The target is a CHY-type domain-containing protein from the Terrabacteria group.

Target sequence: MPKVYGATVDQETRCTHYNTPFDVIAIKFKCCHKYYPCFKCHNESEKHRPKRWHSDEFDERAILCGVCGYEMPIETYMMTESCPECEAHFNNRCKFHYHHYFEI

Starting antibody Fv, numbered sequentially along each chain: VH: QVQLQQSGPRLVRPSQTLSLTCAISGDSDSSSVNFDSWIRQSPSRGLEWLGRTFYARGWKNDYAVSVKSRITVNPDTSRNQFTLQLNSVTPEDTALYYCARKIITRDQVGSPFVYWGQGTLVTVSS VL: QSALTQPASVSGSPGQSITISCTGTSSDLLLILLVSWYQQHPDKAPKVLLYEVKYRHSGVSSRFSGSKSGNTASLTISGLQAEDQADYHCSSKLNPRETVFGGGTKLTVL

The predicted pose of the binder on its target:
């Protein structure tokens, strides 16, 4: 499993900002190529402005399942509500935060 | 390098339980999640995934709908093995049986079945 | 009947390029995005070639490439060689719990 930065609270990539049972993903940020549990963790830890992934970059493996360690392309993540490998359910409300990570 | 070695009987009578063992050896990354599956192959059905076992928040199993009522896949961590039990077999269960492993590591080996056992031809007949 | 459909056979001559298709029977785009390809010689276990449509497994020749269009994933073999004569299988996730294989394609090198 790749290193996850930020205010993590467990080994399944939950953080101090989002720690429900379904908060099990981390996002690789375009600007630094580091995994963070959420945009708040990134913005608290990094001094640079976040950059968003453009739609022509959605084949990038930038989403980590904190349960099994599977890294998936952004396009795959956007089409699923659970990990394609281990079936761990994702937080359904994460799509309301996509604009922090992806240009839609 | 990971190697999978299969063992078990090659002839099983109808209505009995088919039991196979897959022994795992060689170097593996201890930080990985391993998905251990049984897959069978026959001329009429081709390759058919049967089920898997893996550890994520405890031991878990997934089974193909077609065999879900008859199958059990169990890990044996003390012997670094995993097993297949298929109950109430019929001649339609005659096939070449493989064990196979997916590994998710920092090296991003991905989601494919990278490691396969040698295959065990099991005949179900009176 | 599998959720993934492959042609039963394809053929080509040495040096040519050939393409093997893997078509989903549903409109689920994840079924195609998660396609892996395996090569199987007679009396041997399958060997992975590609995963998630286009990524080559370590040590696989660049003569093997993958693509998708709509509800179809494709394996292309360029510079066909005699040892490429084998069965080829696509696989994917039918759902997060279940893996499915296509029916297989026999490649004959003329």
């Amino acid at each position: 499993m790749p290193k996850v930065y930020g205010a993590t609270v467990d080994q399944e990539t939950r953080c101090t900002h989002y720690n429900t049972p379904f908060d099990v993903i981390a996002i690789k940020f375009k600007c630094c190529h580091k995994y963070y549990p959420c945009f708040k963790c990134h913005n608290e830890s990094e001094k640079h402005r976040p950059k968003r992934w453009h739609s022509d970059e959605f084949d990038e493996r930038a989403i980590l399942c904190g349960v099994c360690g599977y890294e998936m392309p952004i396009e795959t993540y956007m089409m699923t509500e659970s990990c394609p490998e281990c079936e761990a359910h994702f937080n359904n409300r994460c799509k309301f935060h996509y604009h922090h990570y992806f240009e839609i | 390098q990971v190697q999978l070695q299969q063992s078990g009987p090659r002839l099983v009578r109808p209505s009995q339980t088919l039991s196979l063992t897959c022994a795992i050896s060689g170097d593996s990354d201890s930080s990985s999640v391993n998905f251990d599956s049984w897959i069978r192959q026959s001329p009429s059905r081709g390759l058919e995934w049967l089920g898997r076992t893996f550890y994520a928040r405890g031991w878990k199993n997934d089974y193909a709908v077609s065999v879900k009522s008859r199958i059990t896949v169990n890990p044996d961590t003390s012997r670094n093995q995993f097993t297949l039990q298929l109950n109430s077999v019929t001649p339609e269960d005659t096939a070449l049986y493989y064990c196979a492993r997916k590994i998710i590591t920092r090296d991003q080996v991905g989601s494919p079945f990278v490691y396969w056992g040698q295959g065990t031809l099991v005949t179900v007949s009176s | 009947q599998s959720a993934l459909t492959q042609p039963a056979s394809v053929s080509g001559s040495p040096g040519q390029s050939i393409t093997i298709s893997c078509t989903g029977t549903s409109s689920d785009l994840l079924l195609i995005l998660l396609v892996s390809w395996y090569q199987q010689h007679p009396d041997k276990a399958p060997k992975v070639l590609l995963y998630e449509v286009k990524y080559r497994h370590s040590g696989v020749s660049s003569r093997f490439s993958g693509s998708k269009s709509g509800n179809t994933a494709s394996l292309t073999i360029s510079g066909l060689q005699a040892e490429d004569q084998a069965d080829y299988h696509c696989s994917s996730k039918l759902n997060p719990r279940e893996t499915v294989f296509g029916g297989g394609t026999k490649l004959t090198v003329l």

Every structure here is modeled, and every verdict on binding is a prediction drawn from those models rather than a measurement.

What does heavy-chain V109->S do in CDR-H3? It is predicted to be beneficial and becomes the running best. The valine has no steady contact with the target, and the smaller, polar serine only grazes target R61, so the contacts alone do not explain the gain.

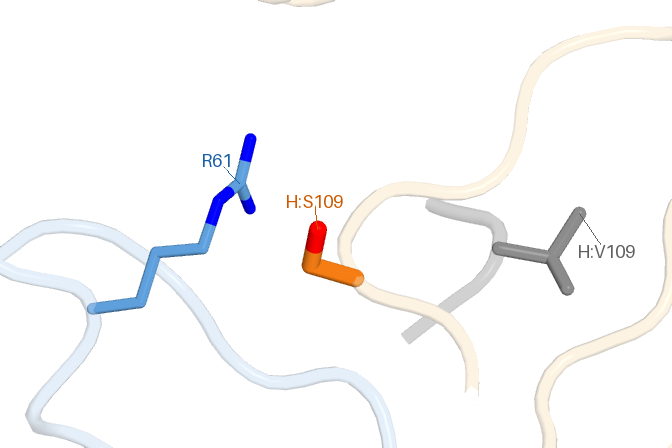
Heavy-chain V109->S near target R61, with the old binder laid onto the new pose, the old side chain gray, the new one orange and the target's residues blue. The close-ups each come from a single predicted structure, whose polar contacts are dashed; the text follows the consensus of the predictions, so the two can differ.

How does heavy-chain A56->V fare in CDR-H2? The calculation strongly favors it, and it is carried forward. Alanine hardly reaches target V67, whereas valine rests against it. The added hydrophobic contact plausibly helps, even though packing is lost between heavy-chain F35 and target C68, and between heavy-chain R57 and target E12.

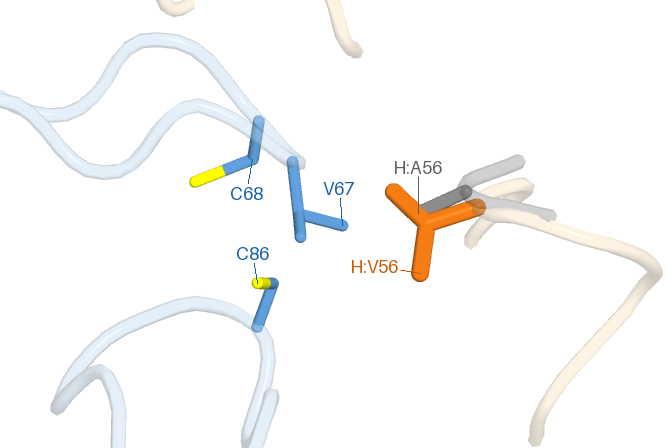
Heavy-chain A56->V with target V67, C68 and C86.

What happens when light-chain E52->Q removes a charge from CDR-L2? The variant is a far better predicted binder and takes over as the running best. Glutamine gives up the salt bridge to target R61, keeps the hydrogen bond to Y70 and adds one to the backbone of E71. Its amide can donate a hydrogen bond as well as accept one, which may suit this target strand. Heavy-chain S109 also gains a backbone-to-backbone hydrogen bond with target E71.

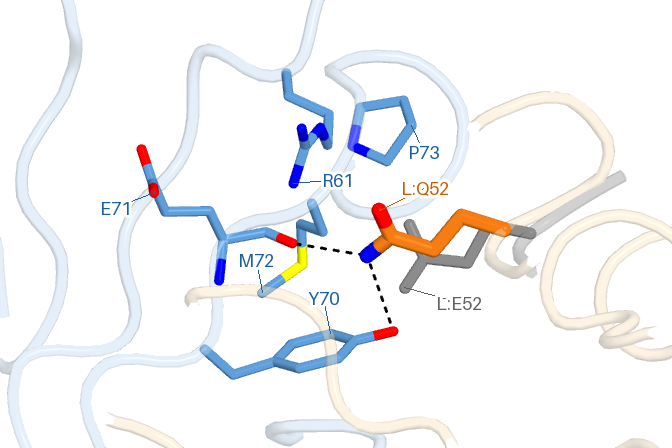
Light-chain E52->Q with target R61 and Y70 through P73.

What about an aromatic ring there, with light-chain Q52->F? It is predicted to be neutral, so glutamine stays. Phenylalanine loses both hydrogen bonds but lies against target R61 and Y70 through P73. Broad packing appears to make up for the missing polar contacts.

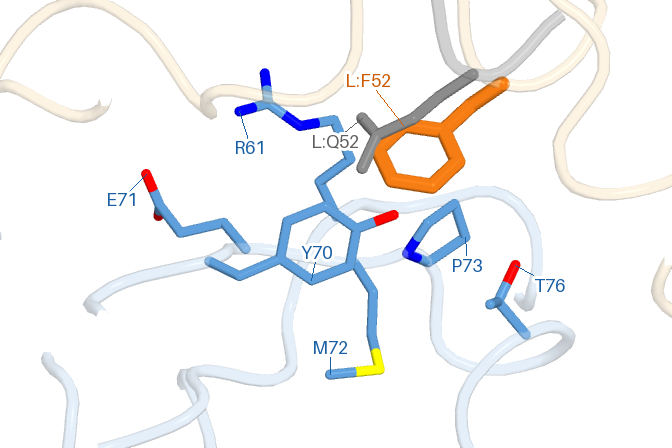
Light-chain Q52->F with target R61, Y70 through P73, and T76.

Does heavy-chain I104->P in CDR-H3 make a difference? The calculation sees little change, and the mutation is not kept. Isoleucine covers target C68, G69 and Y70, while proline retains only G69. New packing elsewhere, including light-chain P96 against target P84, may offset the loss.

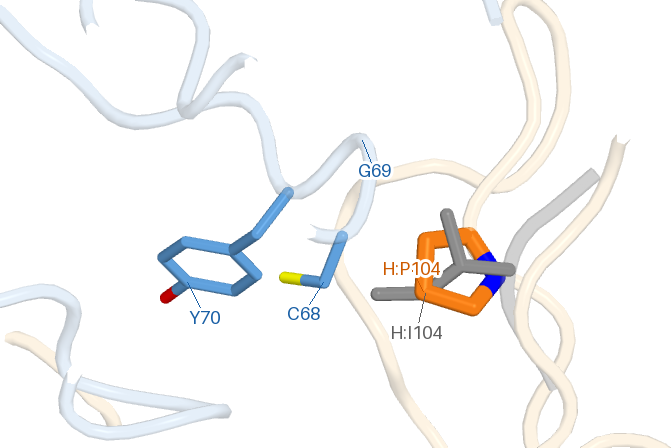
Heavy-chain I104->P with target C68, G69 and Y70.

What does a positive charge do in CDR-L2, with light-chain Q52->R? It makes a far poorer predicted binder. The hydrogen bonds to target Y70 and E71 vanish, arginine finds no stable partner, and the antibody adopts a different pose. A long, positive side chain may be hard to accommodate near the target's own R61.

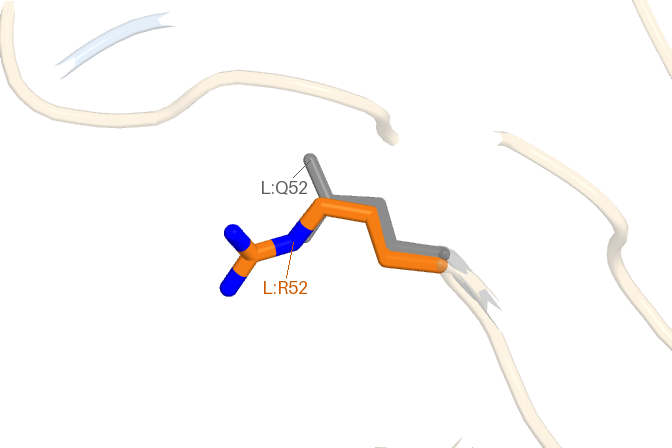
Light-chain Q52->R, with the old binder laid onto the new pose and no target residue close enough to draw.

How does trading a CDR-H2 ring for leucine, heavy-chain F54->L, turn out? The prediction is neutral, and the running best stands. By now the phenylalanine only brushes target C86 and E87, and leucine makes no lasting contact, so there seems to be little to lose here.

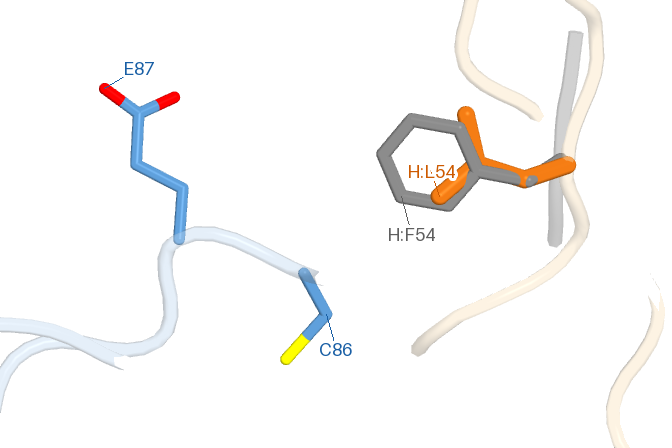
Heavy-chain F54->L with target C86 and E87.

And light-chain L33->D in CDR-L1? It is predicted to be strongly deleterious. Leucine sits against E75, T76 and M79 on a target helix. The aspartate variant yields no reliable pose, so its contacts cannot be read, but a likely cause is the loss of hydrophobic packing together with a negative charge beside target E75.

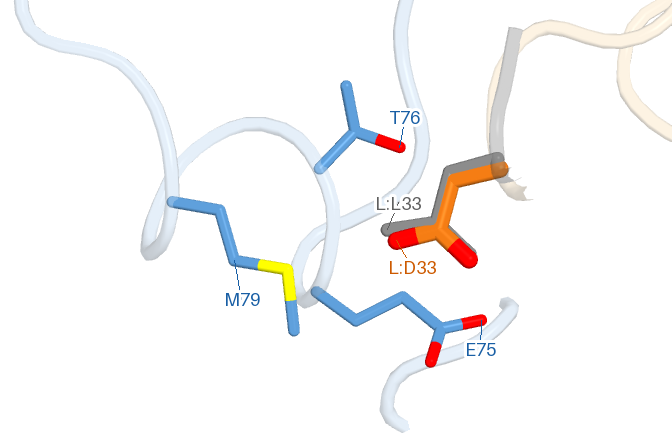
Light-chain L33->D, laid onto the earlier design's pose, with target E75, T76 and M79.

What comes of a more polar ring in CDR-H1, heavy-chain F35->H? The calculation strongly disfavors it. Phenylalanine packs against target E85 and C86. Histidine stays on E85 and hydrogen-bonds to it but loses C86, as does heavy-chain V56, and heavy-chain R52 loses its salt bridge to target E87. The new hydrogen bond apparently cannot replace the nonpolar cover over this loop.

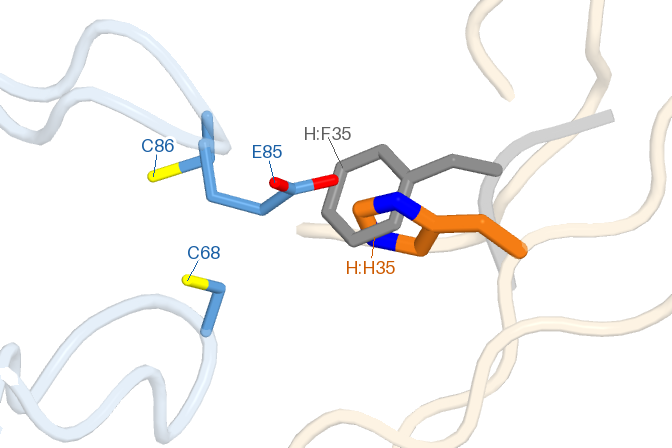
Heavy-chain F35->H with target C68, E85 and C86.

Does moving a branch point matter, as in light-chain L34->I in CDR-L1? Predicted binding is about the same, and leucine is retained. Its packing against target P84 gives way to glancing contacts with Y70, T76 and P84, and light-chain K93 loses its hydrogen bond to that proline's backbone. The site seems to tolerate either hydrophobic shape.

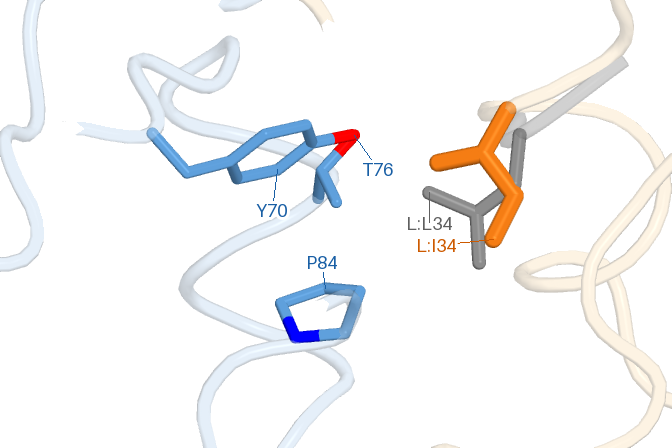
Light-chain L34->I with target Y70, T76 and P84.

What is the effect of heavy-chain T105->S in CDR-H3? It is predicted to be neutral and is not carried forward. Both residues merely skim target M1, which suggests that threonine's extra methyl group does little at the interface.

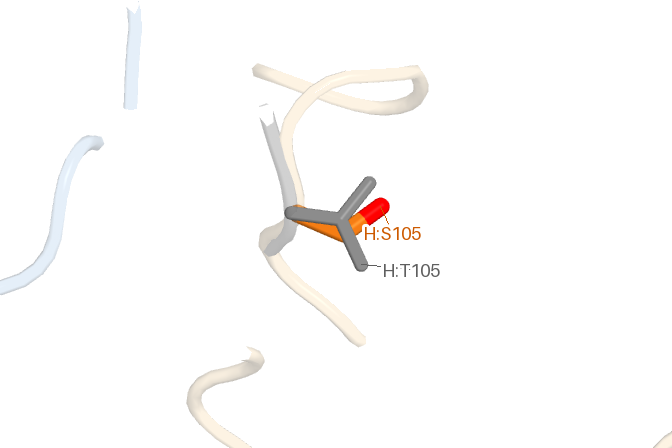
Heavy-chain T105->S, with no target residue close enough to draw.

How about heavy-chain K102->A, in the same loop? This variant is a poorer predicted binder. Lysine lies against target E85 and forms a salt bridge with it, while the short, uncharged alanine does neither. Losing that charge pair is the likely cost.

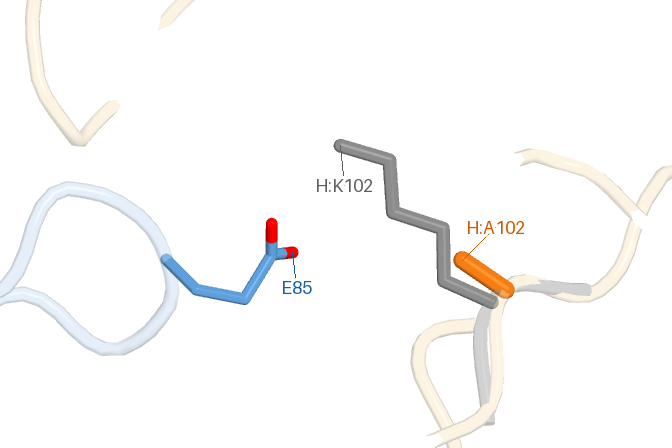
Heavy-chain K102->A with target E85.

What does the framework mutation light-chain Y51->D bring? The calculation rates it about level with the running best, which stays in place. Tyrosine scarcely touches target R61, whereas aspartate forms a salt bridge with it. Heavy-chain R52 meanwhile loses its bridge to target E87, so the changes may cancel.

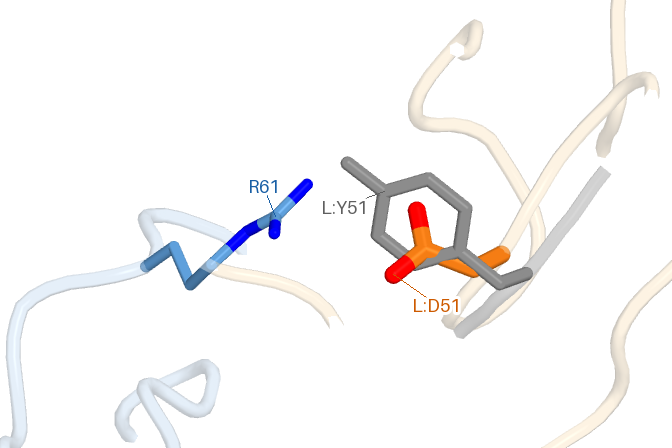
Light-chain Y51->D with target R61.

How does CDR-L3 respond to light-chain K93->F? The mutation is predicted to be highly deleterious. Lysine hydrogen-bonds to the backbone of target P84 and pairs with E85, and a phenyl ring can do neither. The antibody settles into another pose with the ring against target F22 and H89, suggesting that the lysine helps anchor the original arrangement.

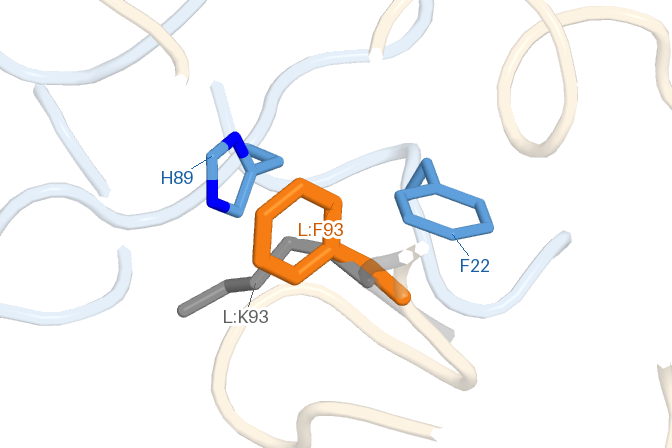
Light-chain K93->F with target F22 and H89, the old binder laid onto the new pose.

Back in CDR-L2, what does light-chain Q52->L do? It is disfavored by the calculation. Leucine gives up the hydrogen bonds to target Y70 and E71 and packs against only R61 and P73. That is a narrower footprint than phenylalanine's, and probably too little to compensate.

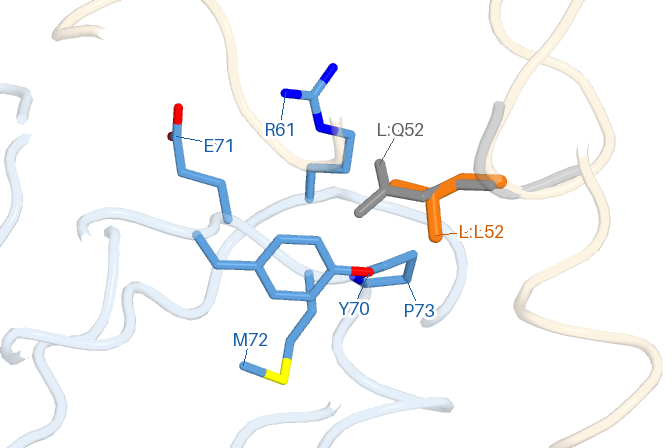
Light-chain Q52->L with target R61 and Y70 through P73.

And tyrosine at that position, light-chain Q52->Y? It is a much poorer predicted binder. Tyrosine hydrogen-bonds to the same target residues as glutamine and packs as widely as phenylalanine, so its contacts do not explain the result. Heavy-chain contacts with target C86 and E87 are lost, but the neutral phenylalanine variant loses those too.

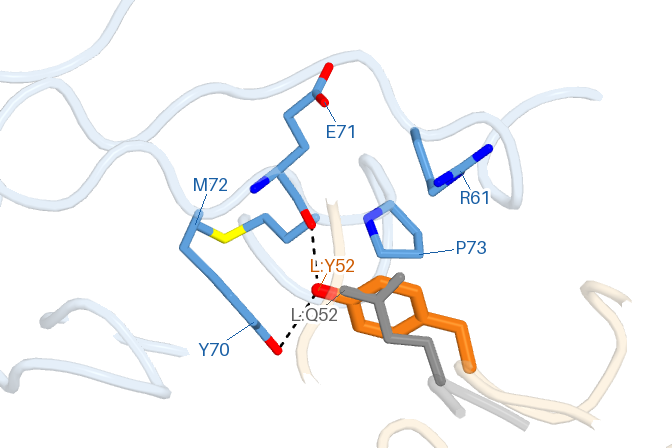
Light-chain Q52->Y with target R61 and Y70 through P73.

What if heavy-chain S111->G removes a CDR-H3 side chain? The predicted effect is neutral, and serine stays. It packs against target Y70 and E85 and hydrogen-bonds to the latter, while glycine makes only faint contact with either. A new hydrogen bond from the backbone of heavy-chain S109 to target R61 may make up the difference.

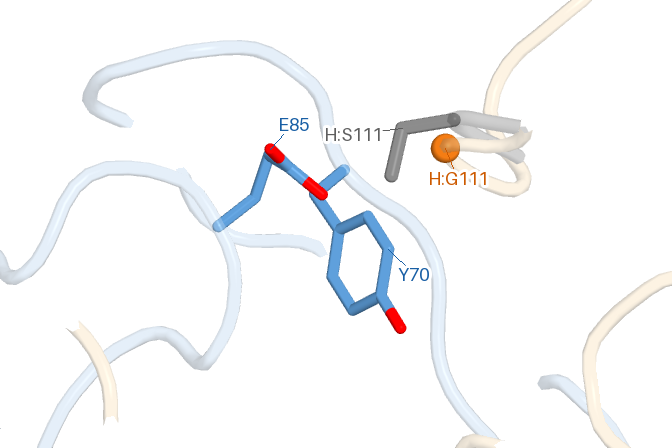
Heavy-chain S111->G with target Y70 and E85.

The best design overall carries heavy-chain V109->S/A56->V and light-chain E52->Q. It is a far better predicted binder than the starting design, and its interface is modeled with confidence.

Final sequence: VH: QVQLQQSGPRLVRPSQTLSLTCAISGDSDSSSVNFDSWIRQSPSRGLEWLGRTFYVRGWKNDYAVSVKSRITVNPDTSRNQFTLQLNSVTPEDTALYYCARKIITRDQSGSPFVYWGQGTLVTVSS VL: QSALTQPASVSGSPGQSITISCTGTSSDLLLILLVSWYQQHPDKAPKVLLYQVKYRHSGVSSRFSGSKSGNTASLTISGLQAEDQADYHCSSKLNPRETVFGGGTKLTVL

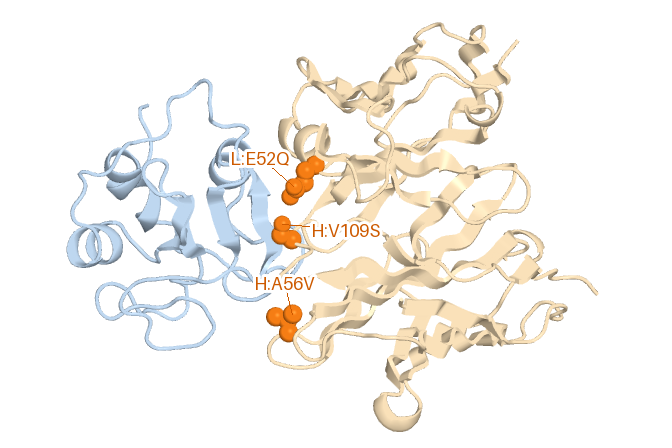
The whole final complex, with the target pale blue, the binder pale orange and the side chains that differ from the start as orange spheres.

So what does this target want from a binder? Around its loop from P84 to E87, the predictions favor positive charge alongside nonpolar packing. Heavy-chain K102 and light-chain K93 pair with target E85, while heavy-chain F35 and V56 cover target C86. On the helix bearing target E75, T76 and M79, they favor a hydrophobic residue such as light-chain L33.

Along the target strand at Y70 and E71, the predictions favor compact, uncharged hydrogen-bonding residues, namely light-chain Q52 and heavy-chain S109. Light-chain position 52 is selective: phenylalanine matches glutamine, leucine falls behind, and glutamate, arginine and tyrosine fall far behind.

The calculation is more forgiving of the mutations tried at heavy-chain 54, 104, 105 and 111 and light-chain 34 and 51. It argues against removing either lysine at target E85, placing an acid against the helix, or swapping heavy-chain F35 for histidine. An extra hydrogen bond or salt bridge does not by itself promise better predicted binding.